The target was a dinitrogenase iron-molybdenum cofactor biosynthesis protein from Aminobacterium.

Target sequence: MKIAIAKNGDTVSEHFGHVEEFLVVHVENQKEVERKIYATPKGEHVPGAMPQWIATLGADVVITGGIGGRASAMLRAQGIDVLCVKPMSIELTIEAFLNQNLEVLSDQCSHDHSSL

Starting minibinder, 93 residues: VSLEKVERARKNFERAVRRLEKLFGGLSKEQKRALLEMKMAFLEEGGNLGAKALIRLQFLLGVPEELERPFKEAKRDIYRAWDRYLEEVEKAQ

Predicted starting complex, target first:
């Protein structure tokens, strides 16, 4: 399982479509086995570019503090789960995810931040 | 707007959940409970809590490498069927 986390420094970003980095965590048997930071593609972001790029990383789950309705639908259409969470420490977010204690924010996940 | 369309969409969603279940040769009592909880979370709570329950189920199942692609395809089918169900529920209001 690969988890792509929208990264704003050490915290989860609220801006899935505009974030500059993703942290991808490889999970096996409910344990982190590897992680890598990916810079998002530079240049103009056309609609769907970010969800498609995330799919090329082999992500199974996206964790973000906020995401537009179109972007979340595009991820889900590819079988990628989307979790919207309160922006907090990325390390605490990973720990909570692995322990199945991560709180999710259902109403804010569909908030339209942009056409991205 | 038809209540028959809502019921058909619900049944299509439940069928998609059963296709995911059929990828595995049988479920433990705990895995069956998690499957039901995931189905009910989508139908009663919404997509974010449904996704959380689906991830918990995926952990409990322990998806082997040869099933990773079929499992992801089954998830895709579940999300599509759930989106259709919500659309029909909204139209019936």
């Amino acid at each position: 399982m690969k988890i792509a986390i929208a990264k704003n420094g050490d915290t989860v970003s609220e801006h899935f479509g505009h974030v500059e980095e993703f942290l991808v965590v490889h999970v096996e048997n409910q344990k982190e086995v590897e992680r890598k930071i990916y810079a998002t593609p530079k240049g103009e972001h056309v609609p769907g570019a970010m969800p498609q790029w995330i799919a090329t990383l082999g992500a199974d789950v996206v964790i973000t503090g906020g995401i537009g309705g179109r972007a979340s639908a595009m991820l889900r259409a590819q079988g990628i789960d989307v979790l919207c969470v309160k922006p907090m420490s990325i390390e605490l977010t990973i720990e909570a995810f692995l322990n199945q204690n991560l709180e999710v924010l259902s109403d804010q996940c569909s908030h339209d931040h942009s056409s991205l | 707007v038809s209540l028959e369309k809502v019921e058909r969409a619900r049944k299509n969603f439940e069928r998609a959940v059963r296709r995911l279940e059929k990828l595995f040769g049988g479920l433990s009592k705990e895995q069956k409970r998690a499957l039901l909880e995931m189905k009910m979370a989508f139908l009663e709570e919404g997509g974010n809590l449904g996704a959380k329950a689906l991830i918990r189920l995926q952990f409990l199942l322990g998806v082997p490498e040869e099933l990773e692609r079929p499992f992801k395809e089954a998830k895709r089918d579940i999300y599509r069927a759930w989106d259709r169900y919500l659309e029909e529920v909204e139209k019936a209001q």

The site on the target comprised a hydrophobic patch (V61, L83, F97), an acidic strand residue (D81), a helix carrying A73, R76 and A77, and a loop running on from Q100. The binder met it with helices 3 and 4. All structures and outcomes here are predictions, with no measured affinities behind them. Each variant was made from the best design so far, the incumbent, and compared with it; mutations always refer to the binder.

The first variant was A51->F/R76->Q. A51, in helix 3, had grazed target D81, V82 and L83, while binder R76, in helix 4, lay against target A77 and Q78. Assessed against the target, the variant showed a large loss in predicted affinity. No reliable bound arrangement emerged, so contacts could not explain the loss, though phenylalanine may have been too bulky to fit beside the target strand.

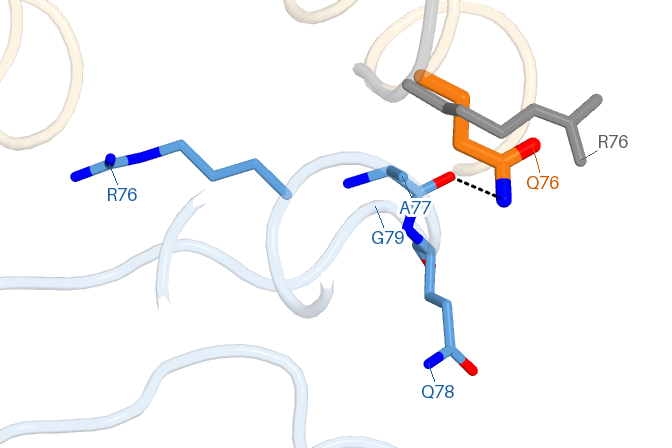
Binder R76->Q near target R76, A77, Q78 and G79, with the old side chain gray, the new one orange and target residues blue. In every panel, a dashed line is a polar contact in that particular model; some don't hold up in repeat predictions, and the text doesn't count them.

In I55->V/K75->E, the original isoleucine had rested on target V61, D81, L83 and F97, and the lysine had made a salt bridge to target D81 and a hydrogen bond to the G79 backbone. According to the prediction, the pair made the binder much worse at holding the target. Valine kept the same partners, but glutamate lost the lysine's bonds and put a negative charge beside target D81. Repulsion was the likelier cause.

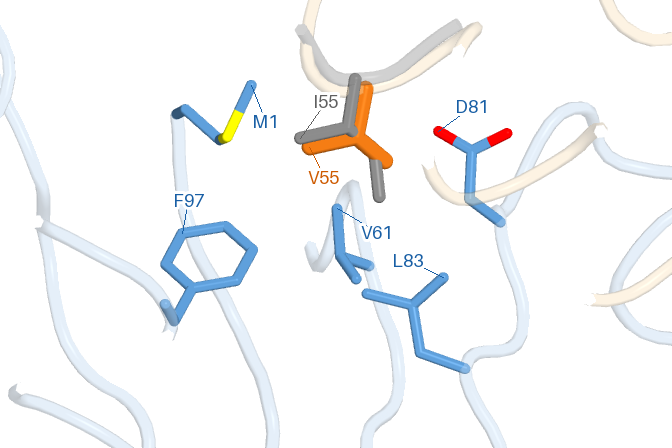
Binder I55->V among target M1, V61, D81, L83 and F97.

I55->T/K75->P replaced the same hydrophobic contact and salt bridge. If these mutations were made, binding would probably be severely compromised. The binder could not be placed with confidence. Threonine brings a hydroxyl to a nonpolar patch, and proline interrupts a helix's backbone hydrogen bonds, so either could have been responsible.

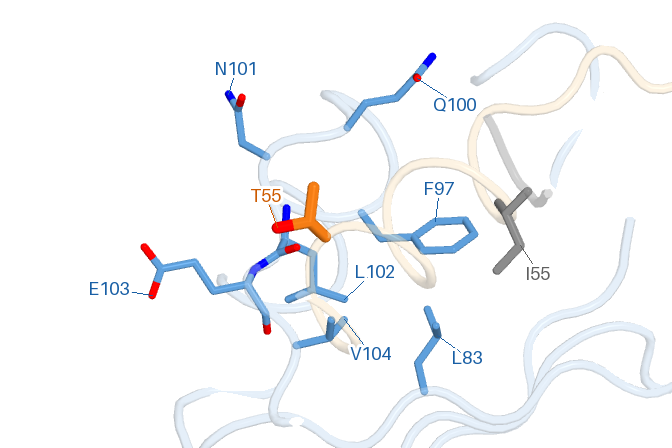
Binder I55->T, overlaid on the incumbent's pose, with target L83, F97 and Q100 to V104.

K52->D/K72->R altered two lysines. K52 had touched target V104 and hydrogen-bonded to the L102 backbone; K72 had paired with target D60 and bonded to the A59 backbone. On this prediction, the mutations would make binding weaker. R72 kept those interactions and added a bond to the target Q78 backbone, and binder R56 reached the target Q100 backbone. Aspartate, however, cannot donate lysine's hydrogen bond, and losing the link to target L102 may have outweighed the additions.

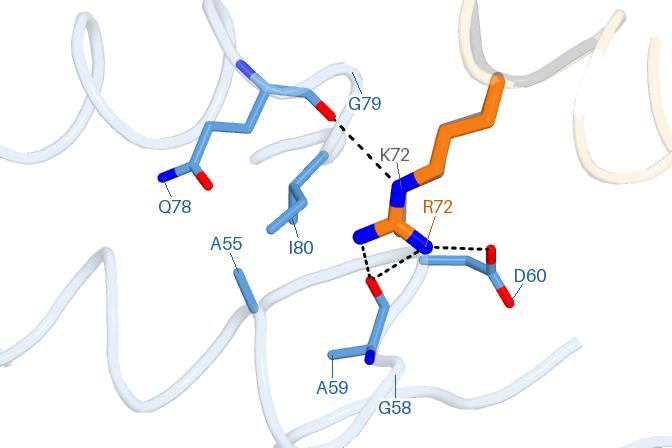
Binder K72->R near target A59, D60, Q78 and G79.

A51->G/R76->M returned to the alanine beside the target strand and the arginine on target A77 and Q78. The variant showed essentially no change in computed affinity, and the starting design remained the incumbent. Glycine still skimmed the strand, methionine retained target Q78, and the backbone of binder G47 gained a hydrogen bond to target R76. A smaller residue at position 51 seemed acceptable, and the binder's charge at 76 dispensable.

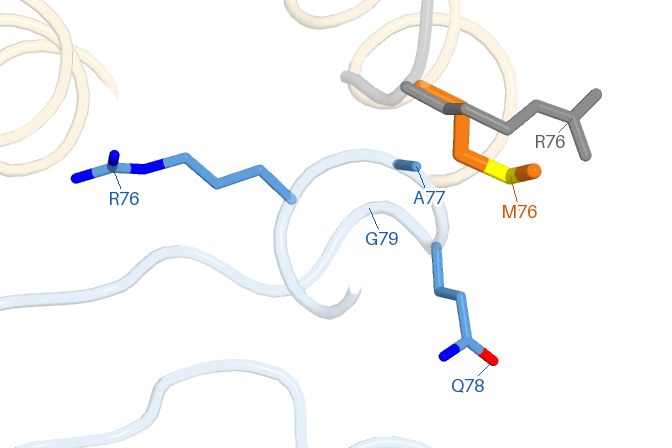
Binder R76->M beside target R76, A77, Q78 and G79.

In A53->S/F59->R, the alanine had made no lasting target contact, whereas the phenylalanine had sat among target M1, V27, Q30, F97 and Q100. According to the prediction, the pair made the binder better at holding the target, and it became the incumbent. R59 touched only target Q100, but on helix 4, R80 now met target A77, and D83 met target A73 and formed a salt bridge with target R76. Removing the ring may have let helix 4 engage further along its length, although a contribution from S53 could not be excluded.

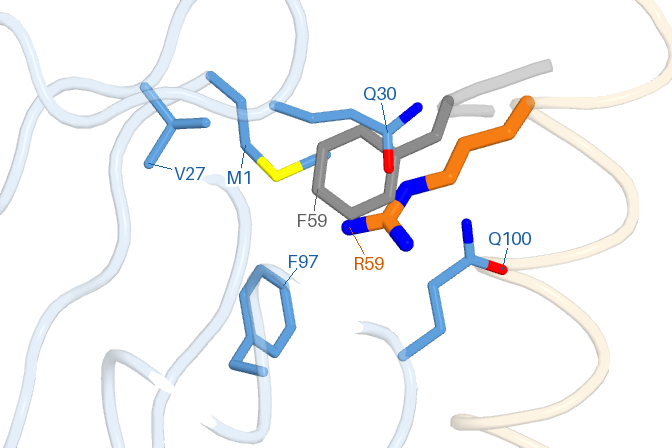
Binder F59->R with target M1, V27, Q30, F97 and Q100.

With S53 and R59 carried forward, R80->V/E90->S changed the arginine on target A77 and a glutamate outside the interface. If this pair were made, binding would probably be compromised. Valine still touched target A77, so the contacts offered little explanation. Its branched side chain suits helices poorly and might have unsettled helix 4.

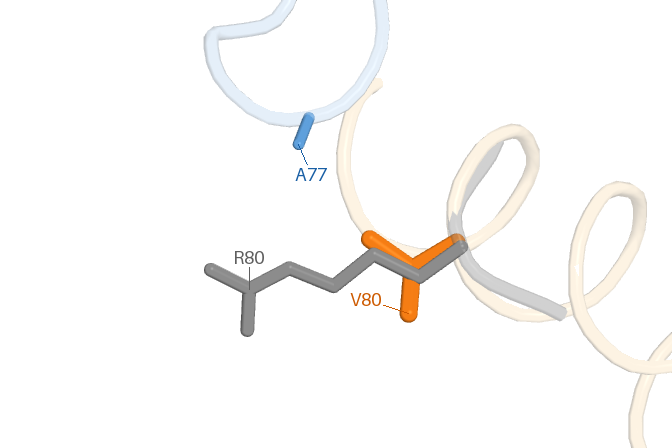
Binder R80->V beside target A77.

K5->R/L27->F involved residues in helix 1 and a loop, neither in regular contact with the target. On this prediction, binding would be about the same, and the pair was not kept. The new side chains also stayed clear of the interface, and each preserved its predecessor's charged or hydrophobic character.

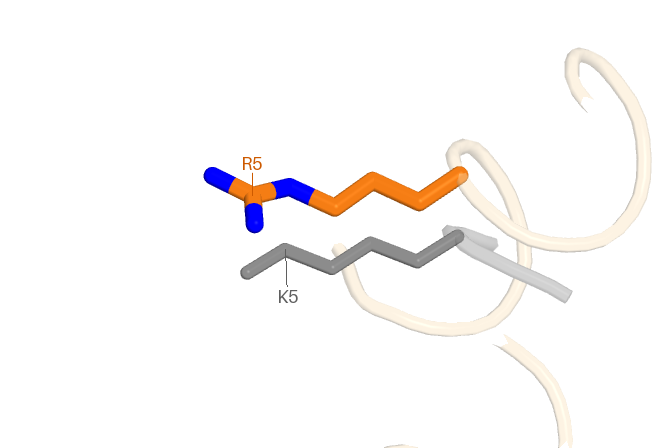
Binder K5->R, with no target residue close enough to show.

R80->W/L86->N replaced the arginine on target A77 and a helix 4 leucine that had no target partner. The variant showed a loss in predicted affinity. Neither new residue held a contact, and binder D83 left target A73, suggesting a poorer fit along this part of helix 4.

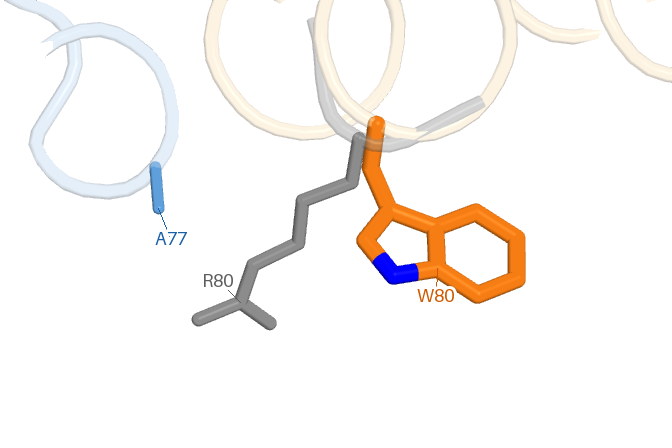
Binder R80->W near target A77.

L43->V/E44->M fell in helix 2, where neither original residue had consistently touched the target. According to the prediction, the binder became far worse at holding the target. The replacements made no lasting contacts either, yet the binder shifted, and its R80 and D83 lost their packing on target A77 and A73. The effect was presumably indirect, perhaps through the binder's own fold.

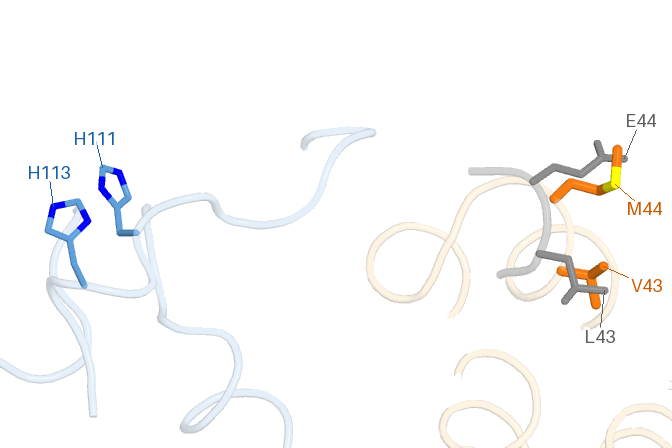
Binder L43->V/E44->M with target H111 and H113.

In R56->Y/Y79->F, the arginine had only brushed target Q100, while the tyrosine had lain against target R76 and D81 and hydrogen-bonded to the latter. If these mutations were made, binding would probably be badly compromised. F79 kept the packing but had no hydroxyl to offer, and Y56 settled on target F97 and Q100. The binder moved, and its N48 lost contact with target C84 and V104. Either the missing hydrogen bond or the added ring could have driven that shift.

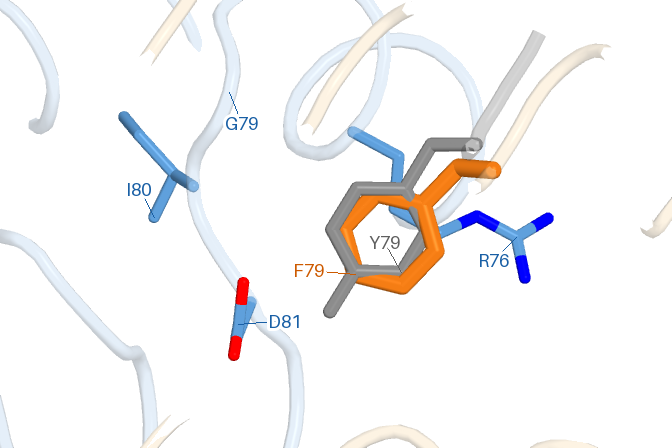
Binder Y79->F with target R76, G79, I80 and D81.

R59->F/R80->Q exchanged the arginines touching target Q100 and A77, restoring the starting residue at 59. On this prediction, the pair would make binding weaker. Phenylalanine recovered its former partners, while Q80 scarcely reached target A77 and binder D83 lost target A73. This fitted a trade-off between a ring at 59 and close contact along helix 4, though the two mutations were not separated.

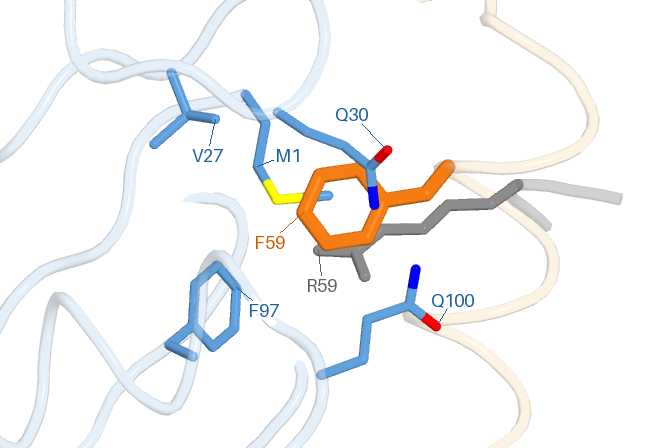
Binder R59->F among target M1, V27, Q30, F97 and Q100.

D77->E/D83->Y changed two aspartates in helix 4. D77 had no stable target partner; D83 had touched target A73 and paired with target R76. The variant showed a gain in predicted affinity and became the incumbent. Y83 packed against both target residues and hydrogen-bonded to the arginine, which also bonded to the backbone of binder G47. Binder I55 regained target F97, while R80 left target A77. Tyrosine's combination of ring and hydroxyl probably more than replaced the salt bridge, although E77 may have contributed.

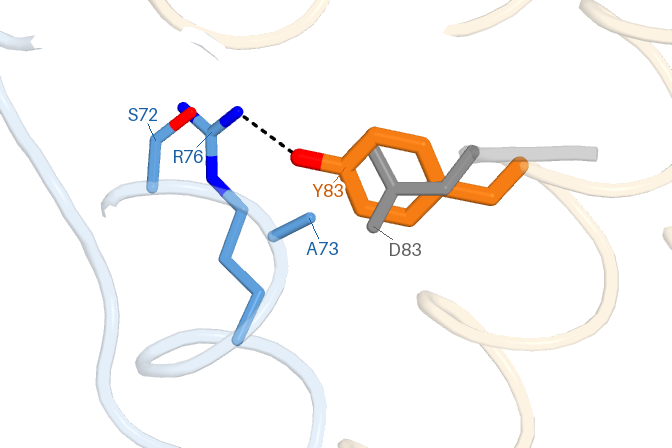
Binder D83->Y with target S72, A73 and R76.

With E77 and Y83 retained, Y79->N/Y83->I replaced the tyrosines that lay on target R76 and hydrogen-bonded to target D81 and R76, respectively. According to the prediction, this made the binder much worse at holding the target. N79 still touched target R76 and bonded to its backbone but lost D81, and I83 touched only target A73. The shorter side chains apparently could not supply the same packing and polar reach.

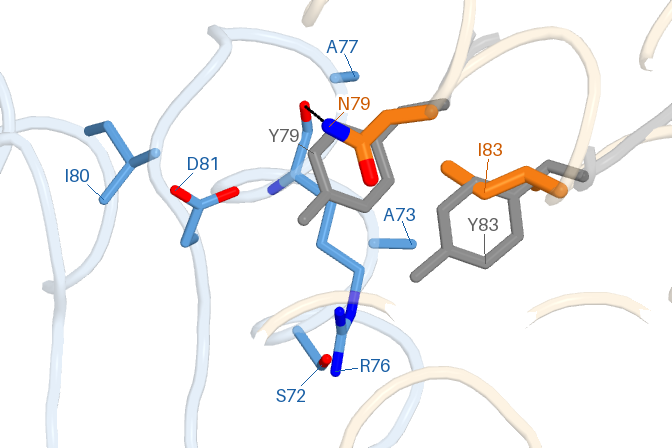
Binder Y79->N/Y83->I near target A73, R76, A77 and D81.

In A51->M/R59->K, the alanine had bordered target D81 to L83, and the arginine had touched target Q100 and, in this incumbent, hydrogen-bonded to the F97 backbone. If the pair were made, binding would probably be greatly compromised. No dependable model of the complex resulted. The parallel with A51->F suggested crowding at position 51, but the lysine's share remained unknown.

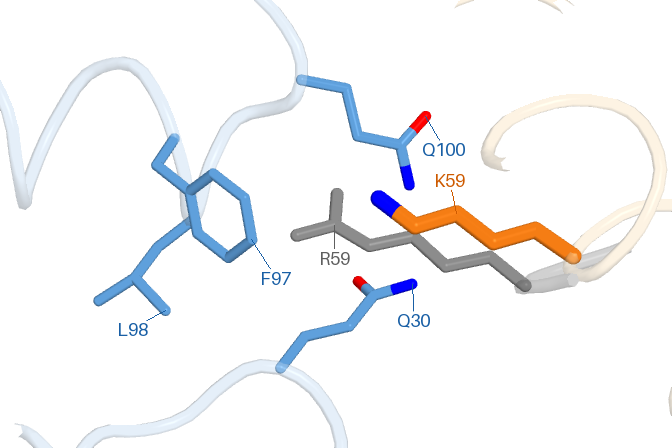
Binder R59->K with target Q30, F97, L98 and Q100.

G46->H/Y83->W altered a loop glycine that had grazed target D107 and the tyrosine on target A73 and R76. On this prediction, binding would be weaker. Neither replacement kept a steady contact, and binder G47 lost its bond to target R76, although binder W82 now touched that arginine. Tryptophan may have fitted poorly in tyrosine's place, or histidine may have distorted the loop before G47.

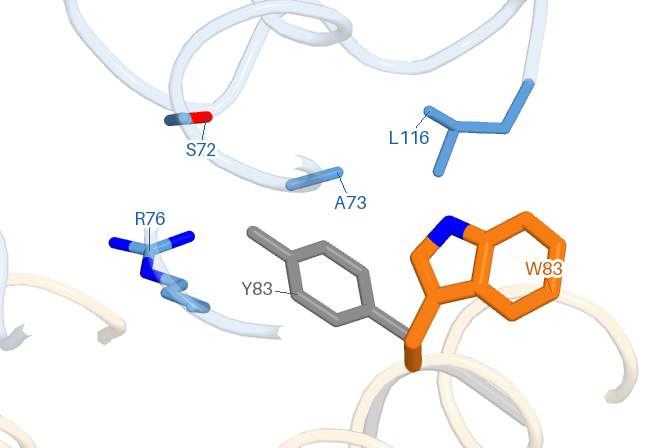
Binder Y83->W with target S72, A73, R76 and L116.

K52->Y/R59->Q replaced the basic residues bonded to the target backbone at L102 and F97. The variant showed a loss in computed affinity. Y52 kept the lysine's contacts and added target L83 and a bond to the Q100 backbone, whereas Q59 made only glancing contacts. The loss of R59 was thus the more plausible cause, and extra contacts at 52 did not guarantee a better design.

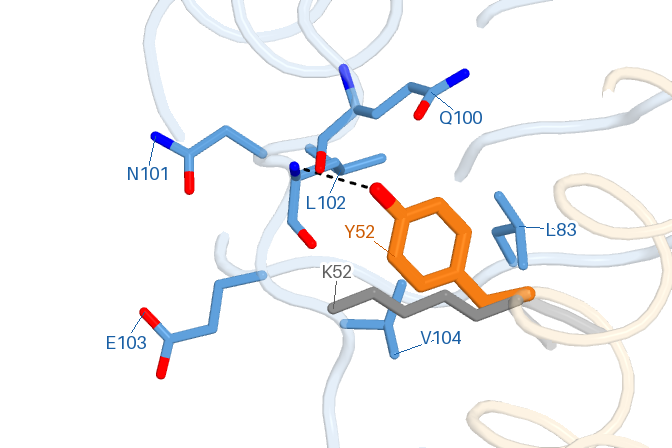
Binder K52->Y beside target L83 and Q100 to V104.

In L49->F/K52->R, both original residues had rested on target V104, with the lysine also bonded to the L102 backbone. According to the prediction, the binder was no better or worse at holding the target, and the incumbent stood. The new residues reproduced those contacts, probably because each offered similar chemistry to the old.

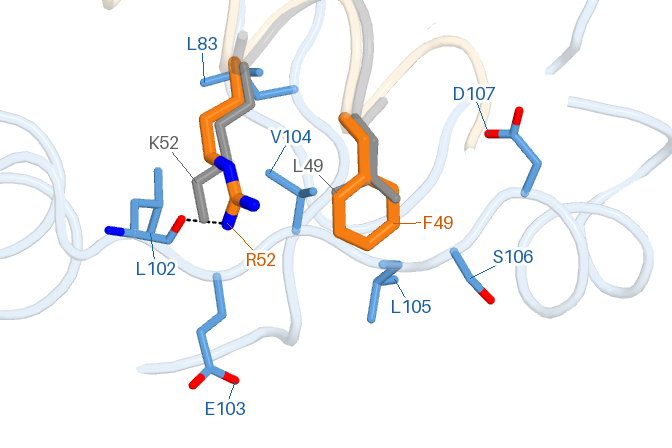
Binder L49->F/K52->R along target L83 and L102 to D107.

R56->E/K75->R changed the arginine at the fringe of target Q100 and the lysine that engaged target G79 and D81. If these mutations were made, binding would probably be compromised. E56 remained peripheral, and R75 kept the salt bridge but lost both packing and hydrogen bonding to target G79. Positive charge alone seemed insufficient at 75, although the charge reversal at 56 might also have mattered.

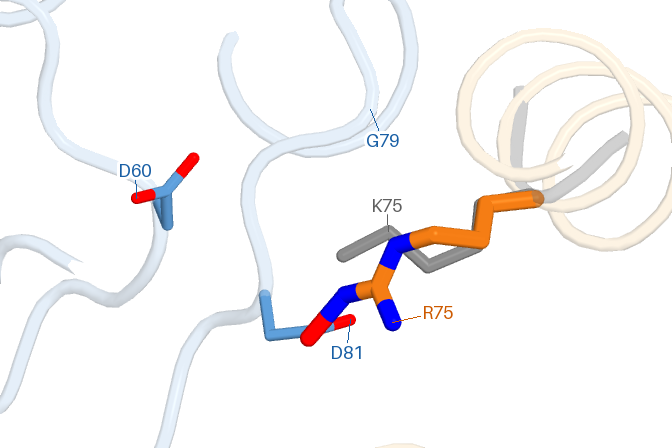
Binder K75->R with target D60, G79 and D81.

The best design overall carried A53->S/F59->R/D77->E/D83->Y. It was predicted to bind better than the starting design, and its interface was modelled with confidence.

Final sequence: VSLEKVERARKNFERAVRRLEKLFGGLSKEQKRALLEMKMAFLEEGGNLGAKSLIRLQRLLGVPEELERPFKEAKREIYRAWYRYLEEVEKAQ

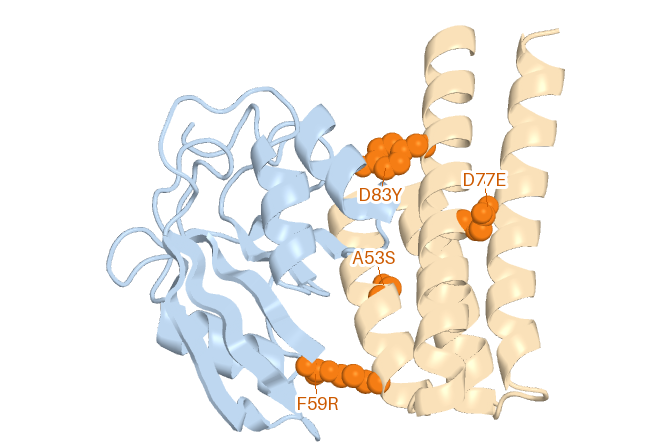
The final complex, with the target pale blue, the binder pale orange and side chains that differ from the start as orange spheres.

Taken together, the predictions favored a binder that combined hydrophobic packing with hydrogen bonds to the target's backbone. On helix 3, this meant a nonpolar I55 over target V61, L83 and F97, a small residue at 51, and a hydrophobic one at 49 against target V104. Lysine or arginine at 52 reached the target L102 backbone, and arginine at 59, the preferred residue among those tried, reached that of F97. Binder N48 bonded to target C84, L105 and D107 but was never varied. On helix 4, the predictions favored lysine at 75 for target G79 and D81, and tyrosines at 79 and 83, whose rings lay against target R76 while they hydrogen-bonded to target D81 and R76.

The predictions disfavored variants with bulk at binder position 51, acidic residues at 52 or 75, proline in helix 4, or replacements for R80 or either interface tyrosine. They also counseled care at positions 43 and 44, despite the lack of direct contact there. Because mutations always came in pairs, each preference for a single position remained an inference.